A phenylalanine on one strand of the target, a DUF2958 domain-containing protein, is the landmark of this site. Other hydrophobic side chains lie nearby, along with several acidic ones. The binder is a nanobody of 114 residues.

Target sequence: MTLFFEDEYDQLLENGRNFNEASDDKPVVKLFMTNTNCCWLISEINPEYPEIAFGLCDLGMGFPELGFVDLNELRQARGFFRVLCRDENFEGAYPISVYAEAARNAQRIVTDEASLKEAAIKLKIS

Starting nanobody: QVQLQESGGGLVQAGGSLRLSCAASGSISSANYVGWYRQAPGKQREFVAISNVRATKYAGSVKGRFTISRDNAKNTVYLQMNSLEPEDTAVYYCNVQDRSGGYWGQGTQVTVSA

Modelled complex:
């Protein structure tokens, strides 16, 4: 099962191909696992090994952080009531660093405009 | 263009250690991703370890036993492999990815005997 629509996958690949140390791409897809507090904002995939993604990871323990995501590990964590889903209502509006700052402040991934604007100001990103 | 050459593979008994090296023909200090992958006969290439300036990730099967590192002065990526198991037997490939693209070495064989 694919976790991404074709246009999302293409954007994630492009972000992975064009990255550098200064890159701060908008997240493209939000994933979550049903019946858990886990979710991920994915901003890029590795073009040489697309099962490895990068993004903001929230495992529901109050410490959201940027890191690599092994999509095969997410598939292994699925069960009868734990389904890996994409959030169809999510659209990345800010660079992923802004989402990371907002999440640090809230101790969970948040996507509301007020939290994101506050984080952007704190990072001096408009 | 960066060319990669792996070394340090070989035959080792279970429980032993090996250190793999991946020498790059040019600077790797600007690489976003450096990583190690492996492929056992008849299987797909699988992720072992990946690192950037912000984070490091290991496959669950090697976490706690393997350590990726790099020495930018020598343009070399390393994989320290401890507590080796027969299931670690594979050809190990180094990967470096930067703005110009992804580069792979030719691989080094690691064989772990019971």
């Amino acid at each position: 099962m694919t976790l991404f629509f074709e246009d999302e996958y293409d954007q994630l690949l492009e972000n992975g191909r064009n990255f550098n140390e200064a890159s701060d791409d908008k997240p493209v897809v939000k994933l979550f696992m049903t019946n858990t507090n886990c979710c991920w904002l994915i901003s890029e995939i590795n073009p040489e090994y697309p099962e490895i993604a990068f993004g903001l990871c929230d495992l529901g323990m109050g410490f959201p952080e940027l890191g690599f995501v092994d999509l095969n590990e997410l598939r292994q964590a699925r069960g009868f009531f734990r389904v890996l889903c994409r959030d169809e209502n999510f659209e990345g509006a800010y660079p992923i660093s802004v989402y990371a700052e907002a999440a640090r402040n809230a101790q969970r991934i948040v996507t509301d405009e007020a939290s994101l604007k506050e984080a952007a100001i704190k990072l001096k990103i408009s | 263009q960066v060319q990669l050459q792996e070394s340090g593979g070989g035959l080792v008994q279970a429980g032993g250690s090996l250190r793999l090296s991946c020498a790059a023909s040019g600077s790797i200090s600007s690489a976003n991703y450096v990583g190690w992958y492996r492929q056992a006969p008849g299987k797909q290439r699988e992720f072992v370890a990946i690192s950037n300036v912000r984070a490091t990730k290991y496959a669950g099967s090697v976490k706690g036993r393997f350590t990726i590192s790099r020495d930018n002065a020598k343009n070399t990526v390393y994989l320290q492999m401890n507590s080796l198991e027969p299931e670690d037997t594979a050809v190990y490939y180094c990967n470096v990815q930067d703005r110009s693209g992804g580069y792979w070495g030719q691989g080094t064989q690691v064989t772990v005997s019971a």

Every structure and binding outcome here is computed, not measured. Numbering runs sequentially along each chain and follows no antibody scheme. Each trial mutates the template, meaning the best design so far.

## Trial 1

Problem: The binder's Tyr58, in CDR2, grazes target Glu73. Does Tyr58Phe leave predicted affinity intact?

Solution: Yes, predicted affinity is intact. Phe58 makes no lasting contact with the target, and the missing hydroxyl seems to matter little. The template stays.

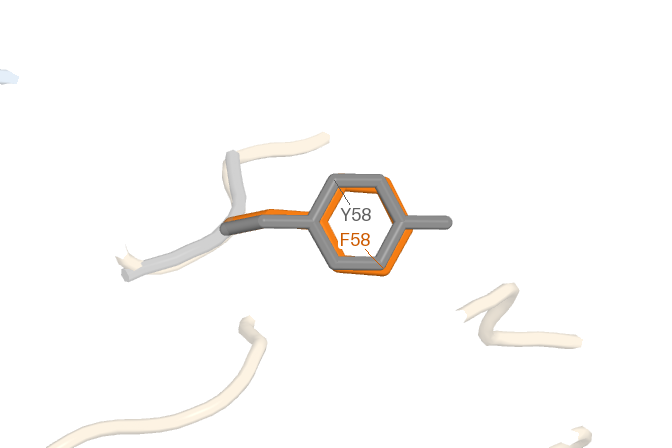
Tyr58Phe, with the old side chain gray and the new one orange; target residues, blue in these close-ups, are too distant to appear here. In every panel, a dashed line is a polar contact in that particular model; only those that persist from model to model count as bonds in the text.

## Trial 2

Problem: The binder's Gly102, in CDR3, just reaches target Glu48. Is the binder improved by Gly102Ala?

Solution: It appears not; predicted binding hardly changes. Ala102 rests against Glu48, so a methyl group seems to fit without adding much. The template stays.

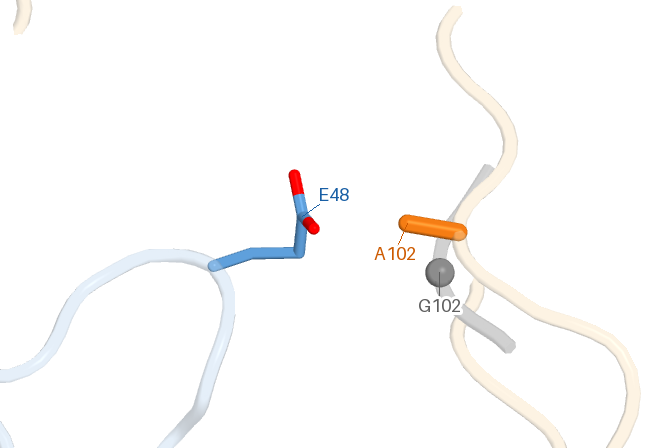
Gly102Ala beside target Glu48.

## Trial 3

Problem: The binder's Ala55, in CDR2, lies against target Phe68. Indicate whether Ala55Ile raises, lowers, or preserves predicted binding.

Solution: It lowers predicted binding. Ile55 reaches target Phe54, Leu66 and Gly67 as well as Phe68, but binder Tyr33 loses touch with target Asn46. The branched side chain may be bulky enough to shift its neighbors. Ala55 stays.

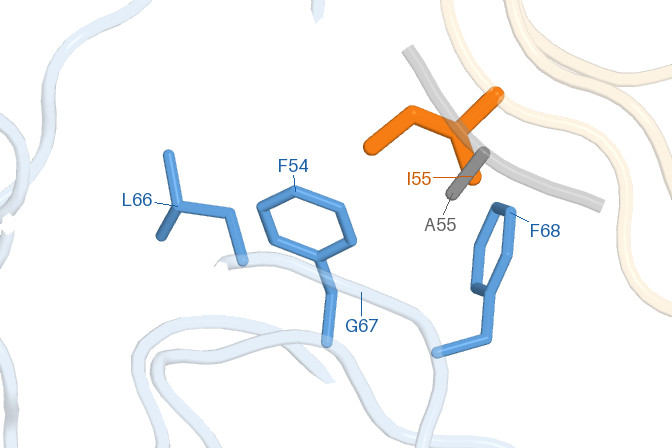
Ala55Ile with target Phe54, Leu66, Gly67 and Phe68.

## Trial 4

Problem: The binder's Lys57, in CDR2, touches target Phe68 and Asp70 and forms a salt bridge with Glu73. Does predicted affinity survive Lys57Leu?

Solution: Yes, it is predicted to stay about the same. Leu57 keeps only the Phe68 contact. Exposed salt bridges often contribute little, and leucine's hydrophobic packing may offset the loss. The template keeps Lys57.

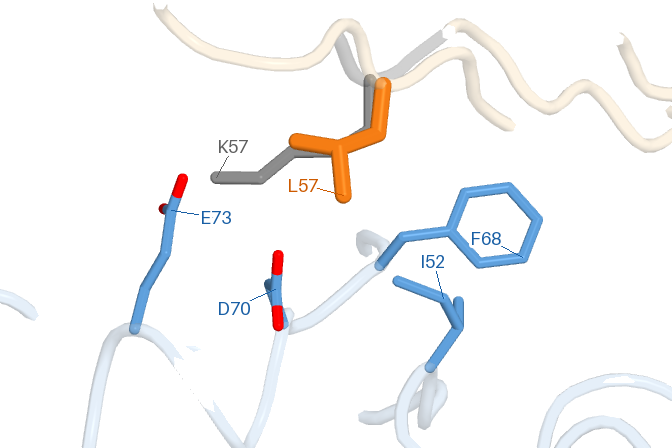
Lys57Leu with target Ile52, Phe68, Asp70 and Glu73.

## Trial 5

Problem: The binder's Ala31, in CDR1, has no lasting contact with the target. Is the binder improved by Ala31Asn?

Solution: It appears so; predicted binding strengthens. Asn31 lies against target Asn20 and hydrogen-bonds to the backbone of Glu21, so its amide probably anchors CDR1 to this polar loop. Binder Asn32 leaves target Phe19, while binder Asn52 and Arg54 meet it, and Arg54 gains a salt bridge with target Glu44. This becomes the template.

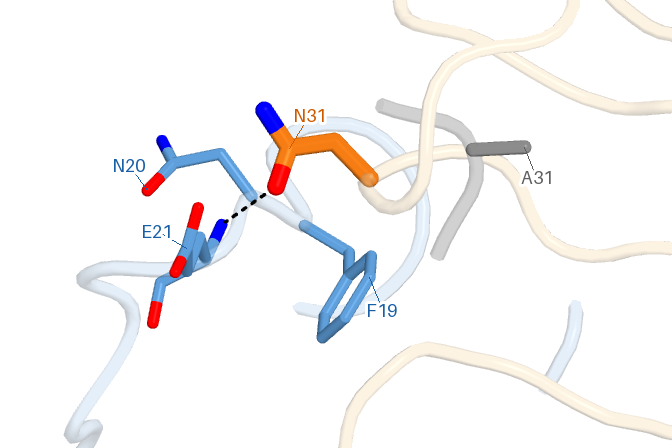
Ala31Asn with target Phe19, Asn20 and Glu21.

## Trial 6

Problem: In the binder's CDR3, Asp98 brushes target Arg17 and Gly102 brushes target Glu48. Indicate whether Asp98Gln/Gly102Asp raises, lowers, or preserves predicted binding.

Solution: It lowers predicted binding sharply. Gln98 finds no stable partner, Asp102 puts its negative charge against Glu48, and binder Trp104 loses its hydrogen bond to that glutamate. Repulsion or crowding at position 102 is plausible, but neither mutation is isolated. Both are dropped.

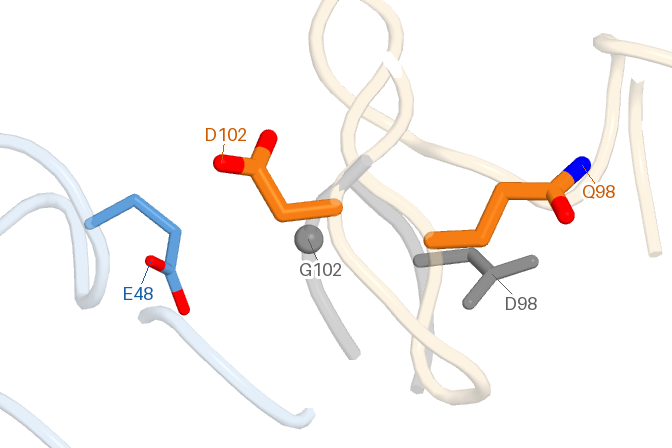
Asp98Gln/Gly102Asp with target Glu48.

## Trial 7

Problem: The binder's Asn31 touches target Asn20 and bonds to the Glu21 backbone, while its Gly101, in CDR3, has no lasting target contact. Does Asn31His/Gly101Met leave predicted affinity intact?

Solution: No, predicted affinity drops. His31 still touches Asn20 but lacks the hydrogen bond, and Met101 engages nothing steadily. The lost bond is a likely cause, though replacing a flexible glycine may also cost something. The template stays.

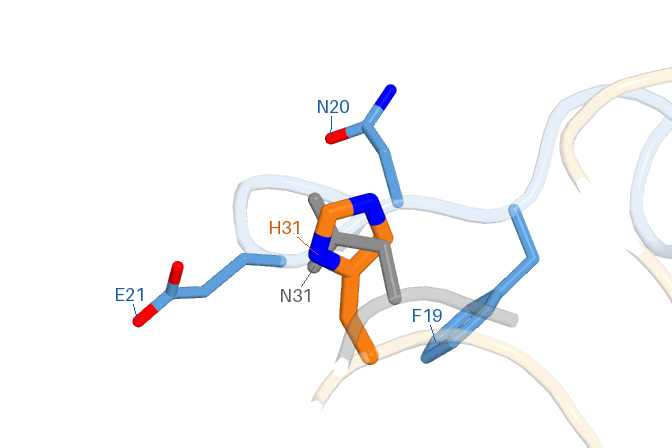
Asn31His with target Phe19, Asn20 and Glu21.

## Trial 8

Problem: The binder's Asn52, in CDR2, touches target Phe19 and Phe68. Is the binder improved by Asn52Asp?

Solution: It appears so, and the predicted gain is large. Asp52 touches the same rings. Binder Gly60 regains a backbone hydrogen bond to target Glu73 and binder Trp104 settles against target Glu48, while binder Gln97 loses a bond to the target's Gly16 backbone. These changes do not readily explain so large a gain; perhaps the carboxylate steadies CDR2 or the nearby Arg54. This becomes the template.

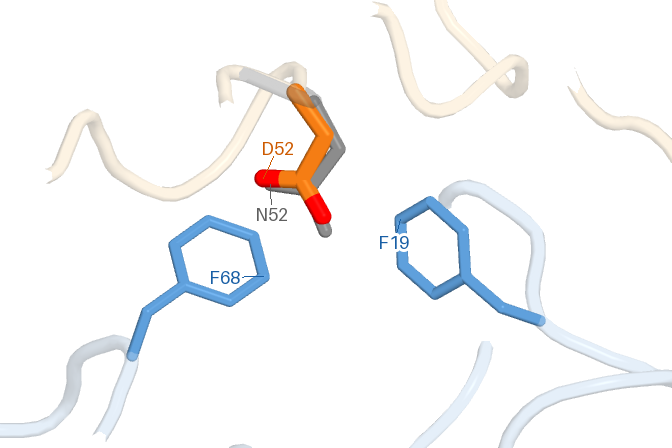
Asn52Asp with target Phe19 and Phe68.

## Trial 9

Problem: The binder's Tyr33, in CDR1, touches target Phe19 and Phe68 and hydrogen-bonds to Glu44. Its Lys57 meets target Phe68 and Asp70 and pairs with Glu73. Indicate whether Tyr33Ile/Lys57Leu raises, lowers, or preserves predicted binding.

Solution: It raises predicted binding. Ile33 keeps only Phe19, Leu57 lies against target Phe68 and Val69, and binder Ser30 gains a hydrogen bond to target Glu21. The aliphatic side chains may let the loops sit more snugly. Lys57Leu alone was neutral, but on an earlier template, so the credit stays with the pair. Both are carried forward.

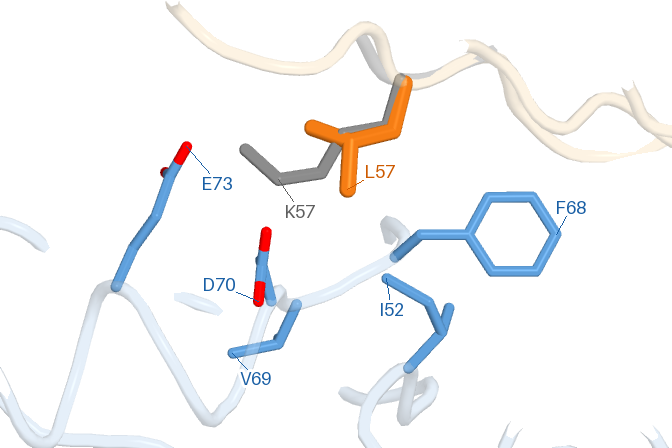
Lys57Leu with target Ile52, Phe68, Val69, Asp70 and Glu73.

## Trial 10

Problem: The binder's Arg54, in CDR2, lies against target Phe19 and Phe54 and forms a salt bridge with Glu44. Does predicted affinity survive Arg54Met?

Solution: No, predicted affinity falls steeply, and the complex cannot be modelled reliably. Methionine can lie against aromatic rings but cannot pair with a glutamate, which suggests that arginine's charge matters. Arg54 stays.

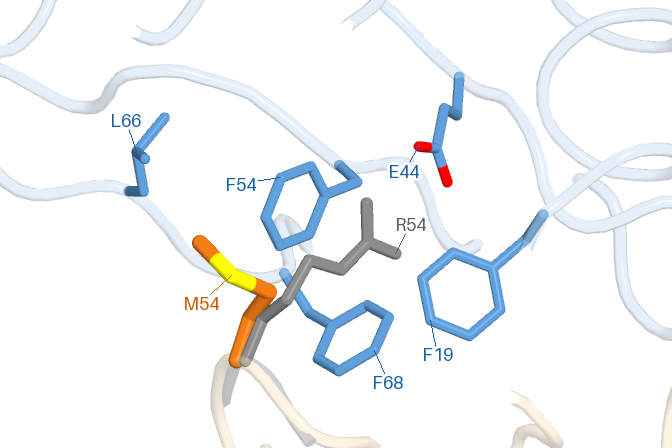
Arg54Met, overlaid on the template's pose, with target Phe19, Glu44, Phe54, Leu66 and Phe68.

## Trial 11

Problem: The binder's Asp52 sits against target Phe19 and Phe68. Is the binder improved by Asp52Glu?

Solution: It appears not; predicted binding worsens greatly. Glu52 keeps both rings but brings its charge close to target Glu44, and binder Ile50, Leu57 and Gly60 each lose contact with a partner. The extra methylene probably causes repulsion that the shorter aspartate avoids. Asp52 stays.

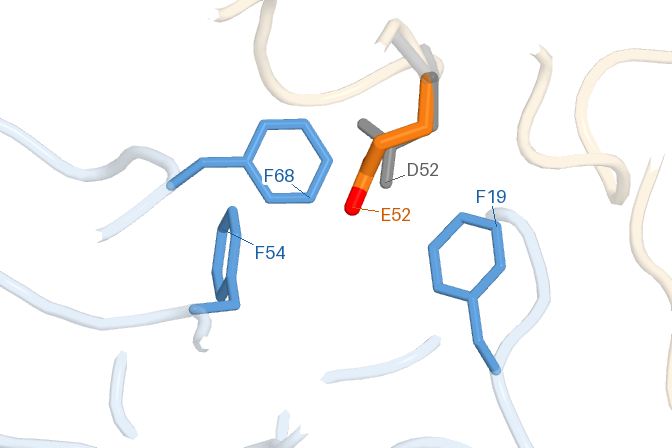
Asp52Glu with target Phe19, Phe54 and Phe68.

## Trial 12

Problem: The binder's Gly102 makes only glancing contact with target Glu48. Indicate whether Gly102His raises, lowers, or preserves predicted binding.

Solution: It lowers predicted binding substantially. His102 touches and hydrogen-bonds to Glu48, but binder Asn95 loses that glutamate and binder Leu57 loses target Val69. Given the earlier results with alanine and aspartate, this position may tolerate only very small residues. Gly102 stays.

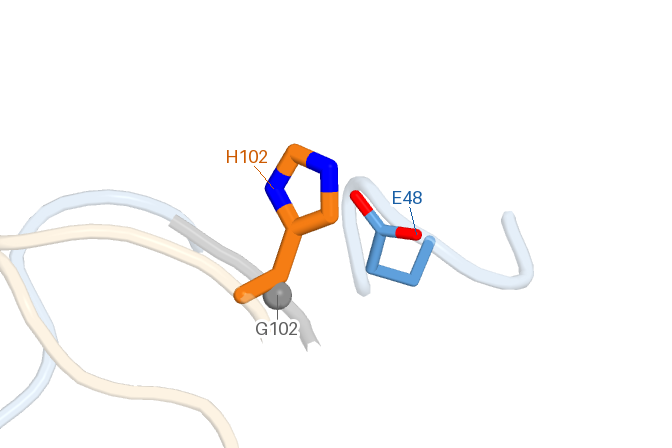
Gly102His beside target Glu48.

## Trial 13

Problem: The binder's Ile50, in CDR2, nestles against target Ile52 and Phe68. Does Ile50Met leave predicted affinity intact?

Solution: No, predicted affinity drops sharply. Met50 keeps both partners, but binder Phe47 loses its backbone hydrogen bond to target Tyr49, and binder Leu57 trades target Val69 for Ile52. The longer, unbranched chain probably disturbs a close fit. Ile50 stays.

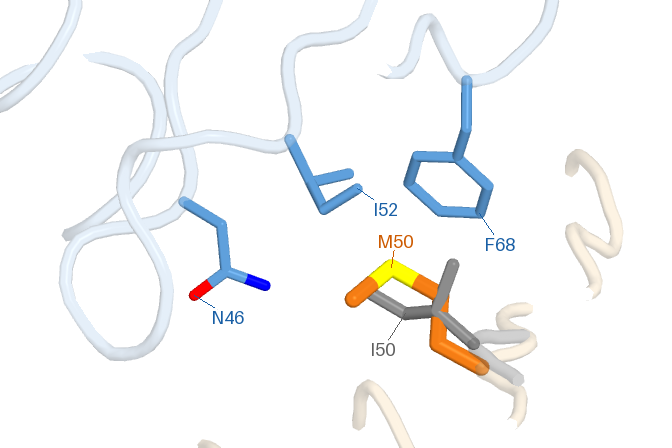
Ile50Met with target Asn46, Ile52 and Phe68.

## Trial 14

Problem: The binder's Asn95, at the base of CDR3, touches target Glu48. Is the binder improved by Asn95Thr?

Solution: It appears not; predicted binding worsens. Thr95 touches and hydrogen-bonds to target Tyr49, which also meets binder Ile50, Gln97 and Trp104. However, binder Phe47 loses its backbone bond to Tyr49, and binder Ser30 and Ile33 lose packing against target Glu21 and Phe19. The interface seems to shift toward the tyrosine at CDR1's expense. Asn95 stays.

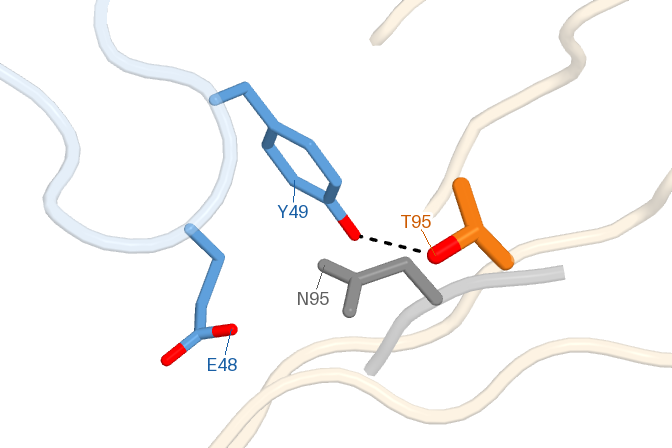
Asn95Thr with target Glu48 and Tyr49.

## Trial 15

Problem: The binder's Ile50 contacts target Ile52 and Phe68, and its Asp98 grazes target Arg17. Indicate whether Ile50Asn/Asp98Leu raises, lowers, or preserves predicted binding.

Solution: It lowers predicted binding severely, and no dependable pose emerges. A polar amide probably suits the hydrophobic patch poorly, though the loss of Asp98 may contribute. Both mutations are dropped.

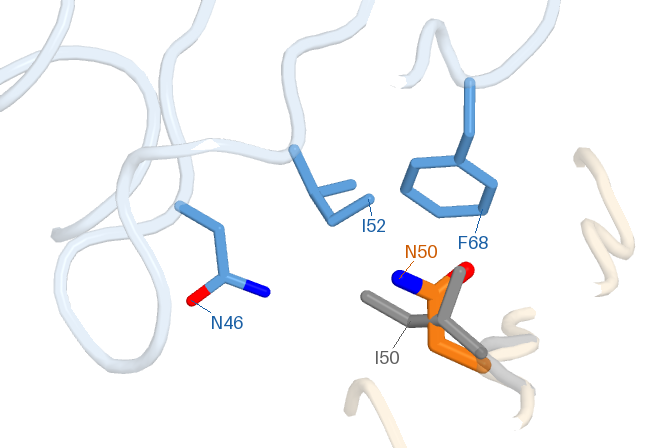
Ile50Asn, overlaid on the template's pose, with target Asn46, Ile52 and Phe68.

## Trial 16

Problem: The binder's Asp52 touches target Phe19 and Phe68, and its Asp98 lightly meets target Arg17. Does predicted affinity survive Asp52Met/Asp98Ser?

Solution: No, predicted affinity falls steeply, and the binder's placement is uncertain. Methionine, like glutamate, may be too long for position 52. Yet every variant that replaces Asp98 also fares far worse, always alongside another mutation, so the blame cannot be assigned. The template stays.

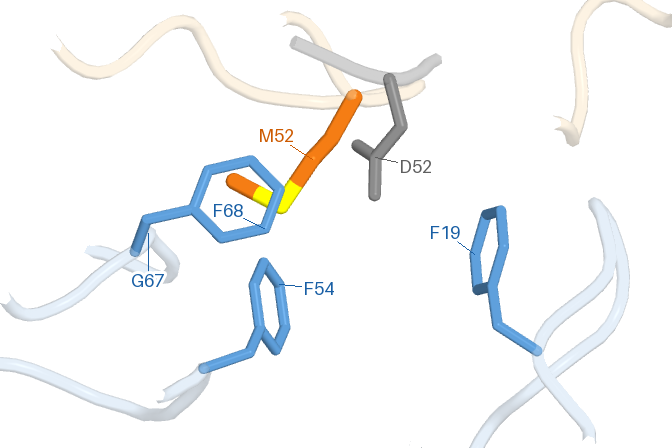
Asp52Met, overlaid on the template's pose, with target Phe19, Phe54, Gly67 and Phe68.

## Trial 17

Problem: The binder's Arg99, in CDR3, rests against target Asn18. Is the binder improved by Arg99Ser?

Solution: It appears not; predicted binding is about the same. Ser99 merely brushes target Arg17, which suggests that the arginine's peripheral contact adds little. The template stays.

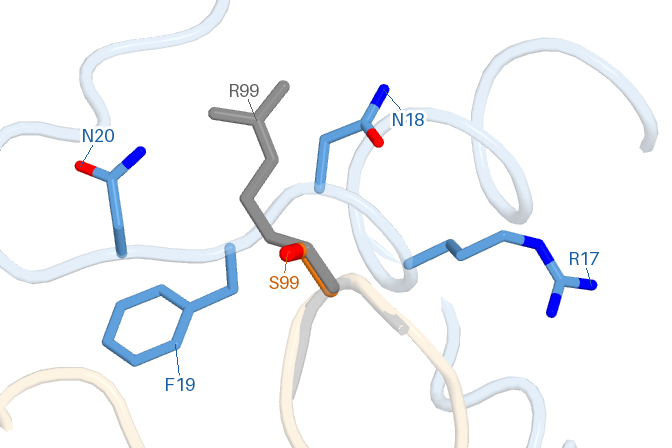
Arg99Ser with target Arg17, Asn18, Phe19 and Asn20.

## The best design

The best design is the template from trial 9, carrying Ala31Asn/Tyr33Ile/Asn52Asp/Lys57Leu. It is predicted to bind far better than the starting nanobody, and its interface is modelled with confidence.

Final sequence: QVQLQESGGGLVQAGGSLRLSCAASGSISSNNIVGWYRQAPGKQREFVAISDVRATLYAGSVKGRFTISRDNAKNTVYLQMNSLEPEDTAVYYCNVQDRSGGYWGQGTQVTVSA

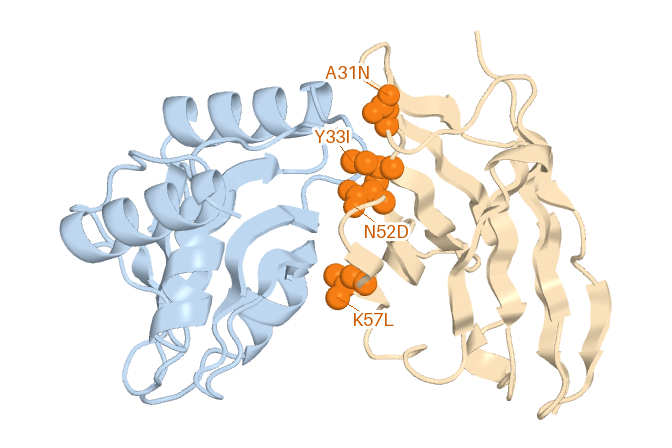
The final complex, with the target pale blue, the binder pale orange, and side chains that differ from the start as orange spheres.

## What the target wants

The predictions favor a closely fitted CDR2 over the target's Phe19, Ile52, Phe54 and Phe68. On the binder, that means branched, hydrophobic Ile50, short, acidic Asp52, small Ala55, and Arg54 to lie against the rings and pair with target Glu44. Aliphatic Ile33 and Leu57 are favored as a pair. At the edges, binder Asn31 supplies an amide for the target's Glu21 backbone, framework Phe47 holds target Tyr49, and binder Asn95, Gln97 and Trp104 meet target Glu48. Binder positions 58 and 99 tolerate the substitutions tried.

The predictions disfavor longer side chains at binder positions 50 and 52, bulk at 55 or 102, loss of the charge at 54, and acidic groups brought close to target Glu44 or Glu48. Binder Asp98 is safest left alone, although its role is unresolved. New contacts that displace existing ones are also best avoided, since several variants gain partners and still lose predicted affinity.